Nanobody mutations against a bacterial ACT domain-containing protein

A phenylalanine on a loop, right beside an aspartate, marks this site on a bacterial ACT domain-containing protein. The neighbouring strands present a second phenylalanine, an isoleucine, threonines and an arginine.

The target sequence, which may be one domain of the protein, is: MSNVRQISVFVDNKPNQLAGVMKMIKECKINVRALSLADTSDFGIVRMIVNDTDKAVEKLKAASYAVTVTEVVAISIPDTPGQLSRVLDILGNRNVNLEYLYTFLGKSDRSVSFVIRVDDIENASVALNDGGIIQLTENDIAEM

The starting nanobody is: EVQLVESGGGLVQAGGSLRLSCVASGISLRRHITAWYRQPPGNERDWVATILEDLWVYADSVKGRFTVSRDNAKNTLYLQMNSLEPEDTATYYCWDDTRKIWGQGTLVTVSS

Here is the predicted structure of the unmutated complex.
Amino acid sequence: MSNVRQISVFVDNKPNQLAGVMKMIKECKINVRALSLADTSDFGIVRMIVNDTDKAVEKLKAASYAVTVTEVVAISIPDTPGQLSRVLDILGNRNVNLEYLYTFLGKSDRSVSFVIRVDDIENASVALNDGGIIQLTENDIAEM
Amino acid sequence: EVQLVESGGGLVQAGGSLRLSCVASGISLRRHITAWYRQPPGNERDWVATILEDLWVYADSVKGRFTVSRDNAKNTLYLQMNSLEPEDTATYYCWDDTRKIWGQGTLVTVSS
Repeated sequence: MSNVRQISVFVDNKPNQLAGVMKMIKECKINVRALSLADTSDFGIVRMIVNDTDKAVEKLKAASYAVTVTEVVAISIPDTPGQLSRVLDILGNRNVNLEYLYTFLGKSDRSVSFVIRVDDIENASVALNDGGIIQLTENDIAEM
Repeated sequence: EVQLVESGGGLVQAGGSLRLSCVASGISLRRHITAWYRQPPGNERDWVATILEDLWVYADSVKGRFTVSRDNAKNTLYLQMNSLEPEDTATYYCWDDTRKIWGQGTLVTVSS
């Protein structure tokens, strides 16, 4: 079973489209824990982790946004040199393909948290656990 | 060598249908953000449709008439075009947004 759900929202290149998404999320009193924009001149993909995924998806769909939900892994690592490289090595040694990553809007002085999208969630989770990497749950994310 | 090659263009009467293919070589399209664009004669390229994971998104001008799909086993992106209108006349391009690669295009001409 997936540990964490990511929301992906398609936005066209019209002015204020990202702002509109974020305004709706704010009005629904949903907290954004991590955010990434993959953008082109013609459209963009807003990726986010929120504290209430079901509510966010419901509200975005009701506003006619094109929305999908994907499974991702969330990790917390020490904010020291080489720690991210170590994570990448752990995944690579198990032939887990990392498709993309982005950071949480973090509050910790000594750790940094990442969202990672991988091709094999279960294998990635096992590899990370064997490597001693802390994995965040949806409950952890909700309580940030 | 990385290439996207479109095919299936041609002349079709208004109301007709046509299916375009875009075959990728040198890369895998699996899980990529992929799209179709079109460039009408004398105009800029217009976005037509995007595949984002399990989401298919269409420009308003083609919604209900065009369908995109991807066959990962054949590494091929498709555009099924139905109920074609003369305004659909254009060179159609496939685009791999993940790798920022264009195909060379295939011409579709819709006559009345």

All structures and outcomes here are computed predictions, and none has been verified by measurement. Residues are numbered sequentially along each chain, without an antibody numbering scheme.

At the start, the nanobody's W47, T50 and V57 gather around target F10, while I33, W47 and T50 meet the loop phenylalanine, target F43. Framework Y37 hydrogen-bonds to target D42, and E53 in CDR2 forms a salt bridge with target R117. Each step makes mutations in the template, meaning the best nanobody so far.

Should L55F be adopted in CDR2, the target is expected to be held far more weakly. The leucine lies against target A66, V67 and T68, whereas the phenylalanine variant cannot be placed reliably. A rigid ring may fit this stretch less well than a branched aliphatic chain. L55 stays.

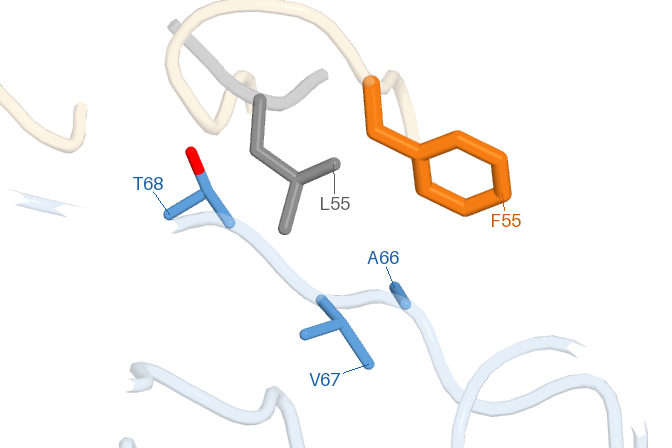
L55F beside target A66, V67 and T68, with the old side chain gray, the new one orange and target residues blue. Only one of the repeated predictions is pictured each time, with dashes for its possible hydrogen bonds; the description keeps to bonds found in a majority of the models.

Predicted affinity for the R30K, L52V, E53D and L55F variant goes down sharply. In the template, R30 grazes target D119, L52 rests on target I45, and E53 reaches target T70 and R117. The variant has no dependable pose to compare. L55F is damaging enough alone that this step says little about its companions, and none is kept.

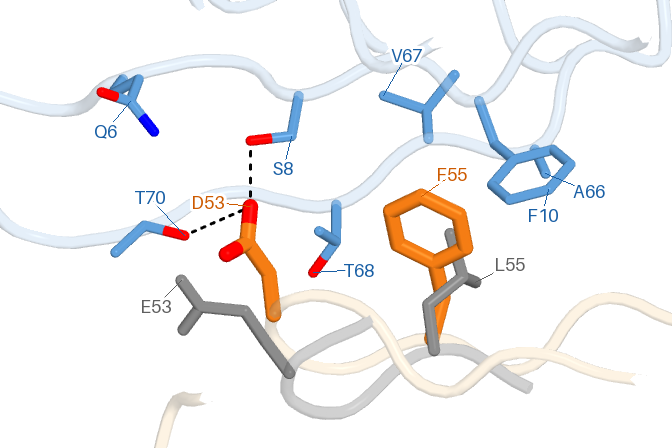
L55F and E53D near target F10, A66, V67, T68 and T70.

With R31Y and T50S, the complex is predicted to form less readily. In CDR1, tyrosine removes a positive charge from beside target R117, lies against target E99, R117 and D119, and keeps a hydrogen bond to the D119 backbone. In CDR2, serine lacks threonine's methyl group, loses target F10 and only brushes F43. That lost packing may outweigh any gain, including a new hydrogen bond from E53 to target T70. The template is unchanged.

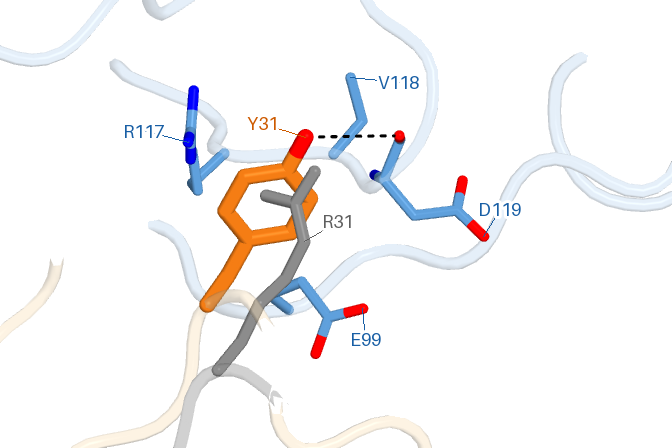
R31Y among target E99, R117, V118 and D119.

Should D97F be adopted in CDR3, the modelled grip on the target tightens. Aspartate hardly reaches target T40 and F43, but phenylalanine settles against A38, D39, T40, F43 and I45. The ring probably helps by covering nonpolar surface while removing a negative charge near the target's aspartates. Elsewhere, W95 meets target T40, E53 hydrogen-bonds to target T70, and R31 gains a backbone hydrogen bond with target R117. F97 enters the template.

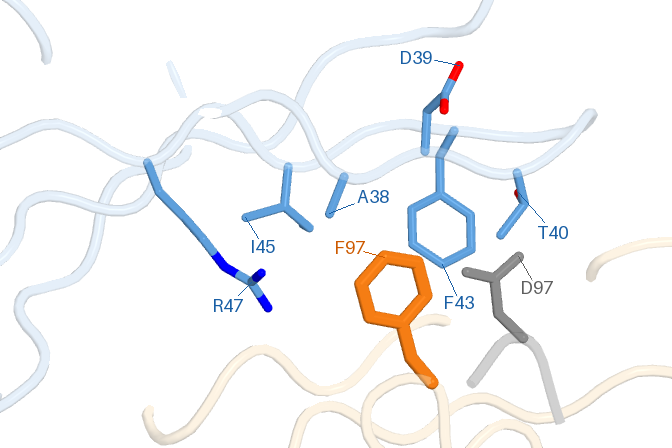
D97F with target A38, D39, T40, F43, I45 and R47.

For the R31V, D54S, V57L and F97L variant, predicted affinity goes down. S54 preserves the hydrogen bond to target T68, and L57 still meets target F10. L97, however, retains only target A38 from the ring's footprint, and V31 trades arginine's hydrogen bonds for packing against target E99 and R117. T50 also loses target F10. Any of these losses could contribute, and the set is dropped.

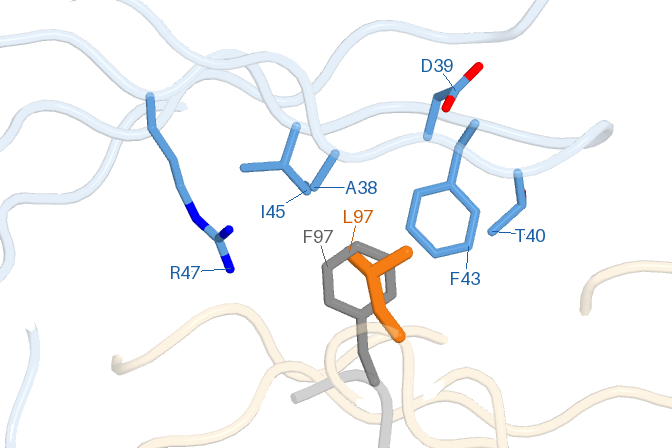
F97L with target A38, D39, T40, F43, I45 and R47.

Upon I33M, L52E, E53M and F97Y, the complex is expected to form far less readily. No trustworthy pose emerges, so only the old contacts offer clues. I33, L52 and F97 all touch target I45, making this a plausibly poor place for glutamate's charge, and methionine cannot reproduce the salt bridge from E53 to target R117. The template stands.

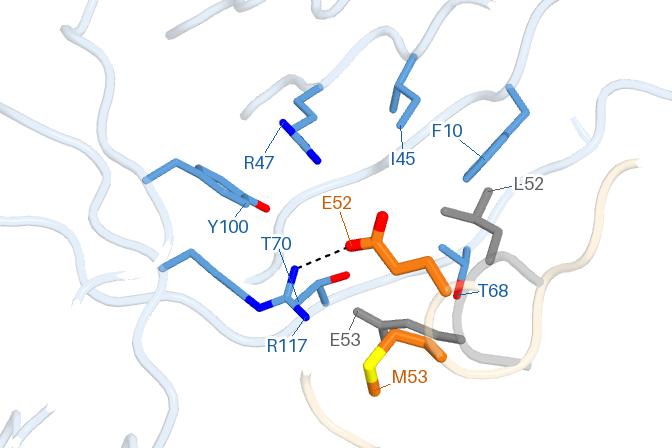
L52E and E53M near target F10, I45, T68, T70 and R117.

Should R31P, E53D, D54S and R99K be adopted, the target is predicted to be held more weakly. Proline touches target E99 but gives up arginine's hydrogen bonds to R117, V118 and D119. The shorter D53 still hydrogen-bonds to target T70 but loses the salt bridge, and T50 slips off target F10. S54 keeps its bond to target T68, while binder position 99 has little contact either way. The lost bonds around target R117 are a plausible cause, and nothing carries forward.

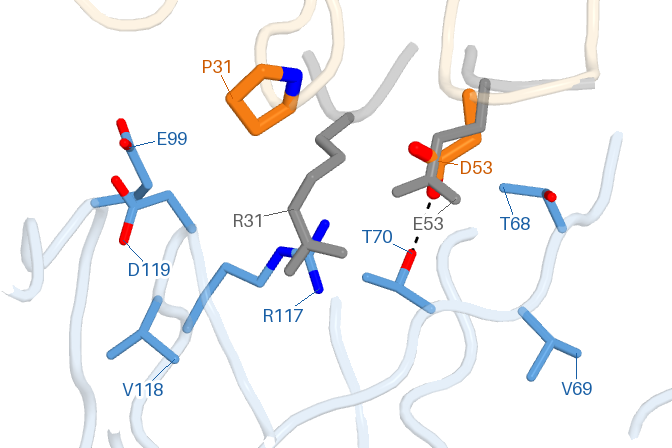
E53D and R31P near target T68, T70, E99, R117 and D119.

Computed affinity for the R31K, L52F, E53D and D54Y variant falls steeply. Aromatic rings replace a leucine that rests on target I45 and T68 and an aspartate that hydrogen-bonds to T68. They may crowd CDR2 against the strand, though without a reliable pose this is a guess. The template is retained.

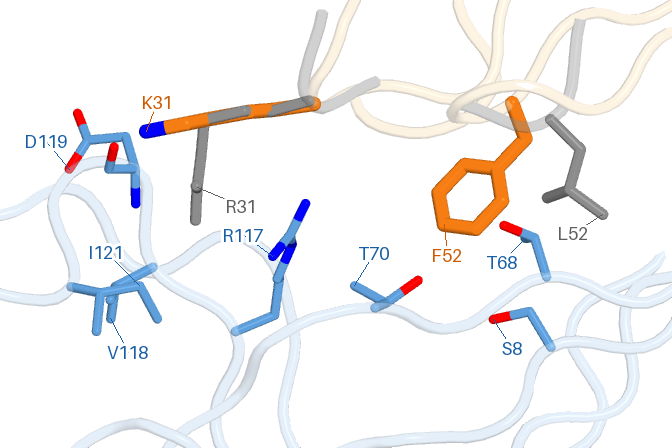
L52F and R31K overlaid on the template's pose, near target T68, T70, R117 and D119.

With L52F, E53R, D54Y and F97L, the modelled complex forms much less readily. Its geometry is again uncertain. Besides adding the same rings to CDR2, this step turns the acidic partner of target R117 into a like charge and removes the ring that spans target A38 to I45. Each is a possible liability, and all are set aside.

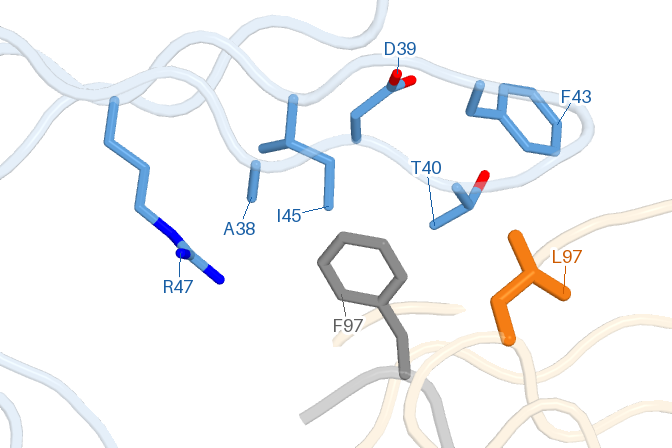
F97L beside target A38, D39, T40, F43 and I45.

Should R30K, R31L, I33V and L52I be adopted, the target is expected to be held more tightly. L31 rests against target D119, giving up arginine's hydrogen bonds but also its likely repulsion with target R117. I52 adds target F10 to the contacts with I45 and T68. V33 still touches target I45, and position 30 still has no lasting contact. Binder R99 also gains a salt bridge with target E99. Charge relief and fuller packing may both help, but their shares cannot be separated. All four mutations join the template.

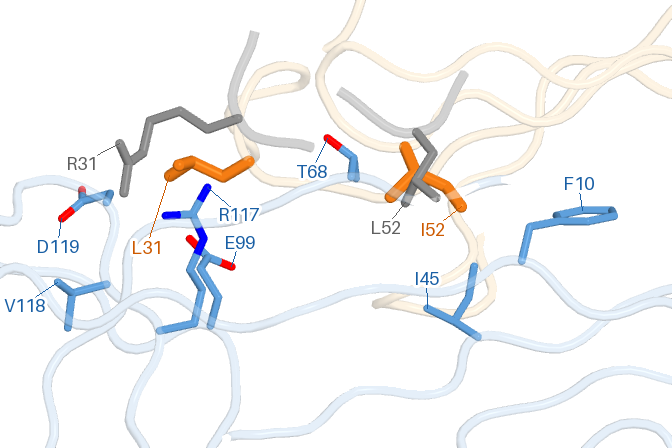
R31L and L52I with target F10, I45, T68, E99, R117 and D119.

Predicted affinity for the T50V and T98N variant goes up. Position 50 touches target F10 and F43 before and after, and position 98 only skims target E99, so the contacts do not explain the gain. Valine does replace threonine's hydroxyl with a methyl in nearly the same shape, which may suit the aromatic neighbours. Both mutations carry forward.

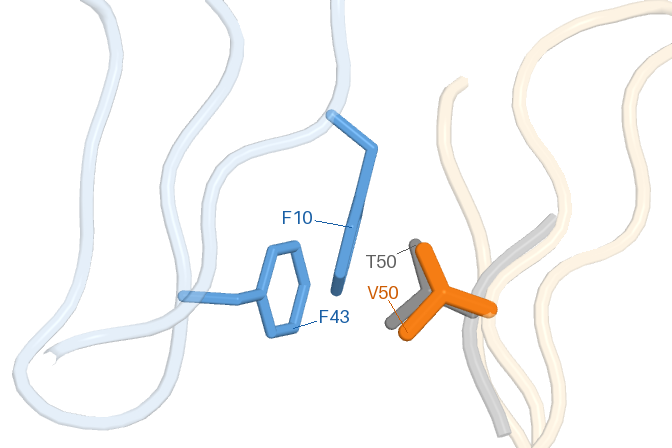
T50V beside target F10 and F43.

Upon L31H and V50A, the complex is predicted to form far less readily. Histidine keeps the contact with target D119 and adds a hydrogen bond to R117, but alanine no longer reaches target F10. Although V33 picks up target F43, W95 loses it, and F97 loses both F43 and I45. The smaller side chain may unsettle the whole hydrophobic cluster, though histidine could share the blame. Neither mutation is kept.

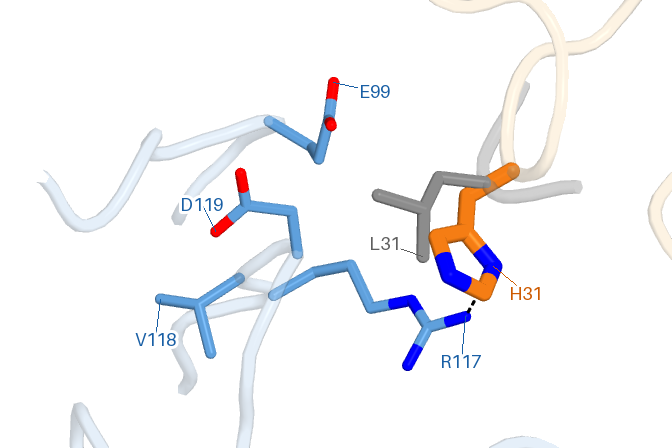
L31H among target E99, R117, V118 and D119.

Should L55Y be adopted, the computed hold on the target becomes much weaker. Leucine lies along target A66, V67 and T68, while tyrosine touches only A66. Together with L55F, this suggests that an aromatic ring sits poorly here with or without a hydroxyl. The template keeps leucine.

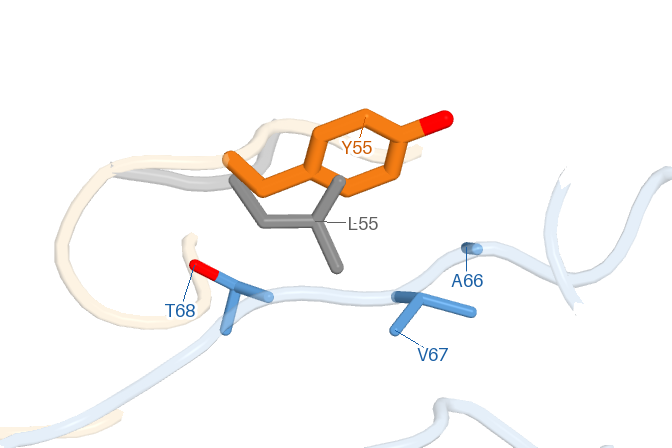
L55Y beside target A66, V67 and T68.

Predicted affinity for the E53D variant stays about the same. Aspartate keeps the contact with target T70 and the salt bridge with R117, and adds a hydrogen bond to T70. Either acid appears to serve in this template, although D53 misses that bridge in the earlier combination containing R31P. E53 remains.

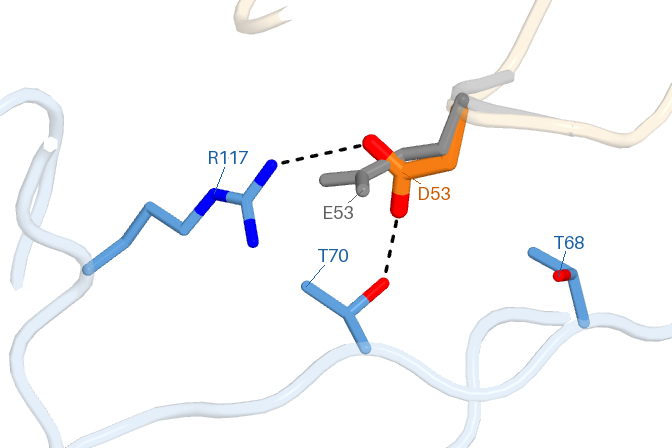
E53D with target T68, T70 and R117.

With L31Y and L55Y, the complex is expected to form much less readily. Y31 extends from target D119 to E99 and R117 and hydrogen-bonds to the D119 backbone. Y55 touches target A66 and T68 but loses V67. Since L55Y alone is very costly, it could account for the result, and the added contacts in CDR1 do not rescue it. Both are discarded.

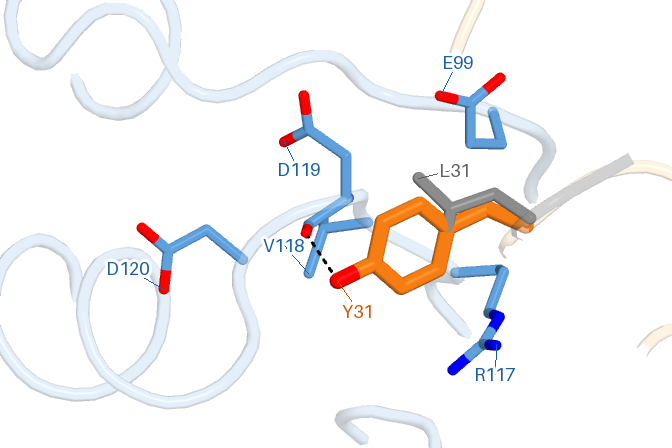
L31Y among target E99, R117, V118, D119 and D120.

Should V50S be adopted, the target is predicted to be held more weakly. Serine keeps target F43 but loses F10, and F97 comes away from target F43 and I45, even as V33 and I52 pick up F43. This single mutation echoes the changes seen with alanine, suggesting that valine both covers target F10 and helps keep CDR3 seated. V50 stays.

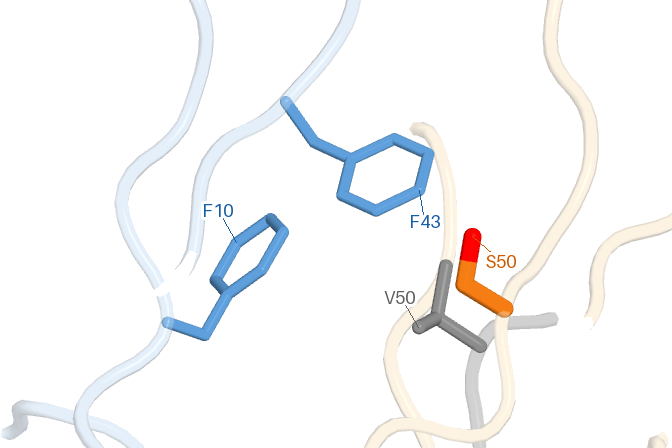
V50S beside target F10 and F43.

Modelled affinity for the L31M, I52L, L55P and V57L variant drops sharply. Proline makes no lasting contact where leucine covered target A66 to T68. Position 52 moves from target F10 and I45 to T68 and T70, and V50 loses F10. Meanwhile W56 comes onto target S8, V9 and F10, L57 adds target A66, and M31 exchanges target D119 for R117. CDR2 seems to shift, perhaps because proline constrains its backbone. The template does not change.

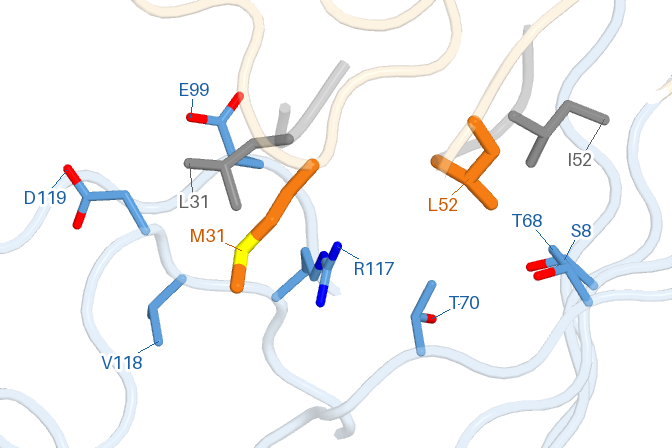
L31M and I52L near target S8, T68, T70, R117 and D119.

Upon L31I, L55W, F97L and N98D, the computed complex forms far less readily. W55 loses target T68, and L97 loses target T40 and F43. There are gains too: D98 forms a salt bridge with target R47, I31 spreads onto target E99, Y100 and R117, and binder A35 and Y37 reach target F43. These apparently cannot offset poorer packing at positions 55 and 97, and the mutations are left out.

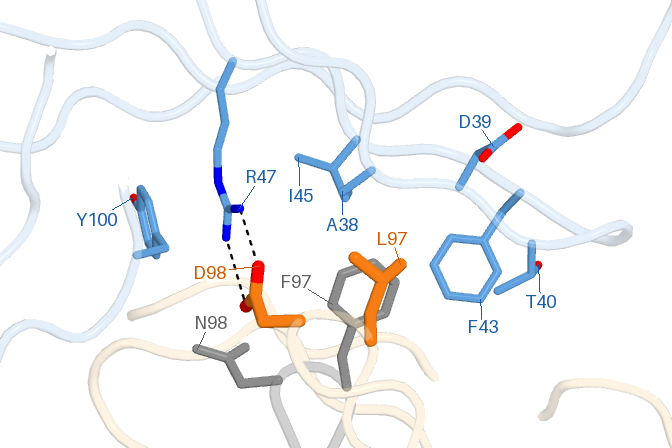
F97L and N98D with target A38, T40, F43, I45, R47 and Y100.

The best design overall carries R30K, R31L, I33V, T50V, L52I, D97F and T98N. It is predicted to bind far better than the starting nanobody, and its interface is modelled with confidence.

Its sequence is: EVQLVESGGGLVQAGGSLRLSCVASGISLKLHVTAWYRQPPGNERDWVAVIIEDLWVYADSVKGRFTVSRDNAKNTLYLQMNSLEPEDTATYYCWDFNRKIWGQGTLVTVSS

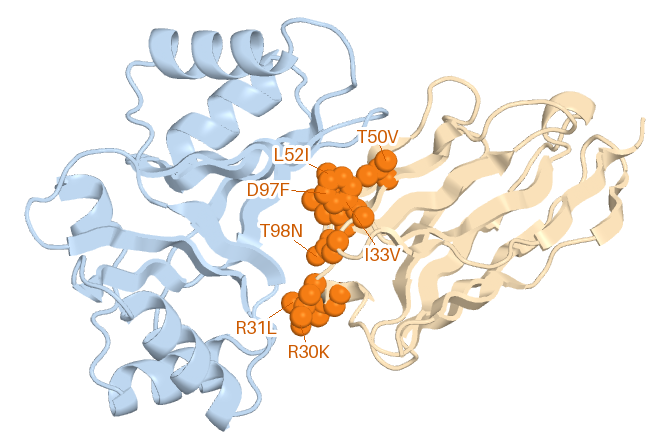
The whole final complex, with the target pale blue, the nanobody pale orange and side chains that differ from the start as orange spheres.

The predictions favor a binder that covers target F10, F43 and I45 with closely fitted hydrophobic side chains. Phenylalanine at binder position 97 is the one improvement shown in isolation, and valine at 50 does better than serine. V33, W47, I52, V57 and W95 complete the cluster, while leucine at 55 suits target A66 to T68. Around the rim, the favored design has an acid at 53 facing target R117, with either length tolerated, and a neutral leucine at 31, although that position is never varied alone. Binder H32 and Y37 hydrogen-bond to target E99 and D42 respectively, but remain untested by mutation.

The predictions most clearly disfavor aromatic rings at 55 and a smaller side chain at 50. With less certainty, because these occur only in combinations, they also argue against proline at 55, leucine at 97, charge or aromatic bulk at 52, tyrosine at 54 and loss of the acid at 53. Extra contacts at the rim do not appear to repay lost packing at binder positions 50, 55 and 97.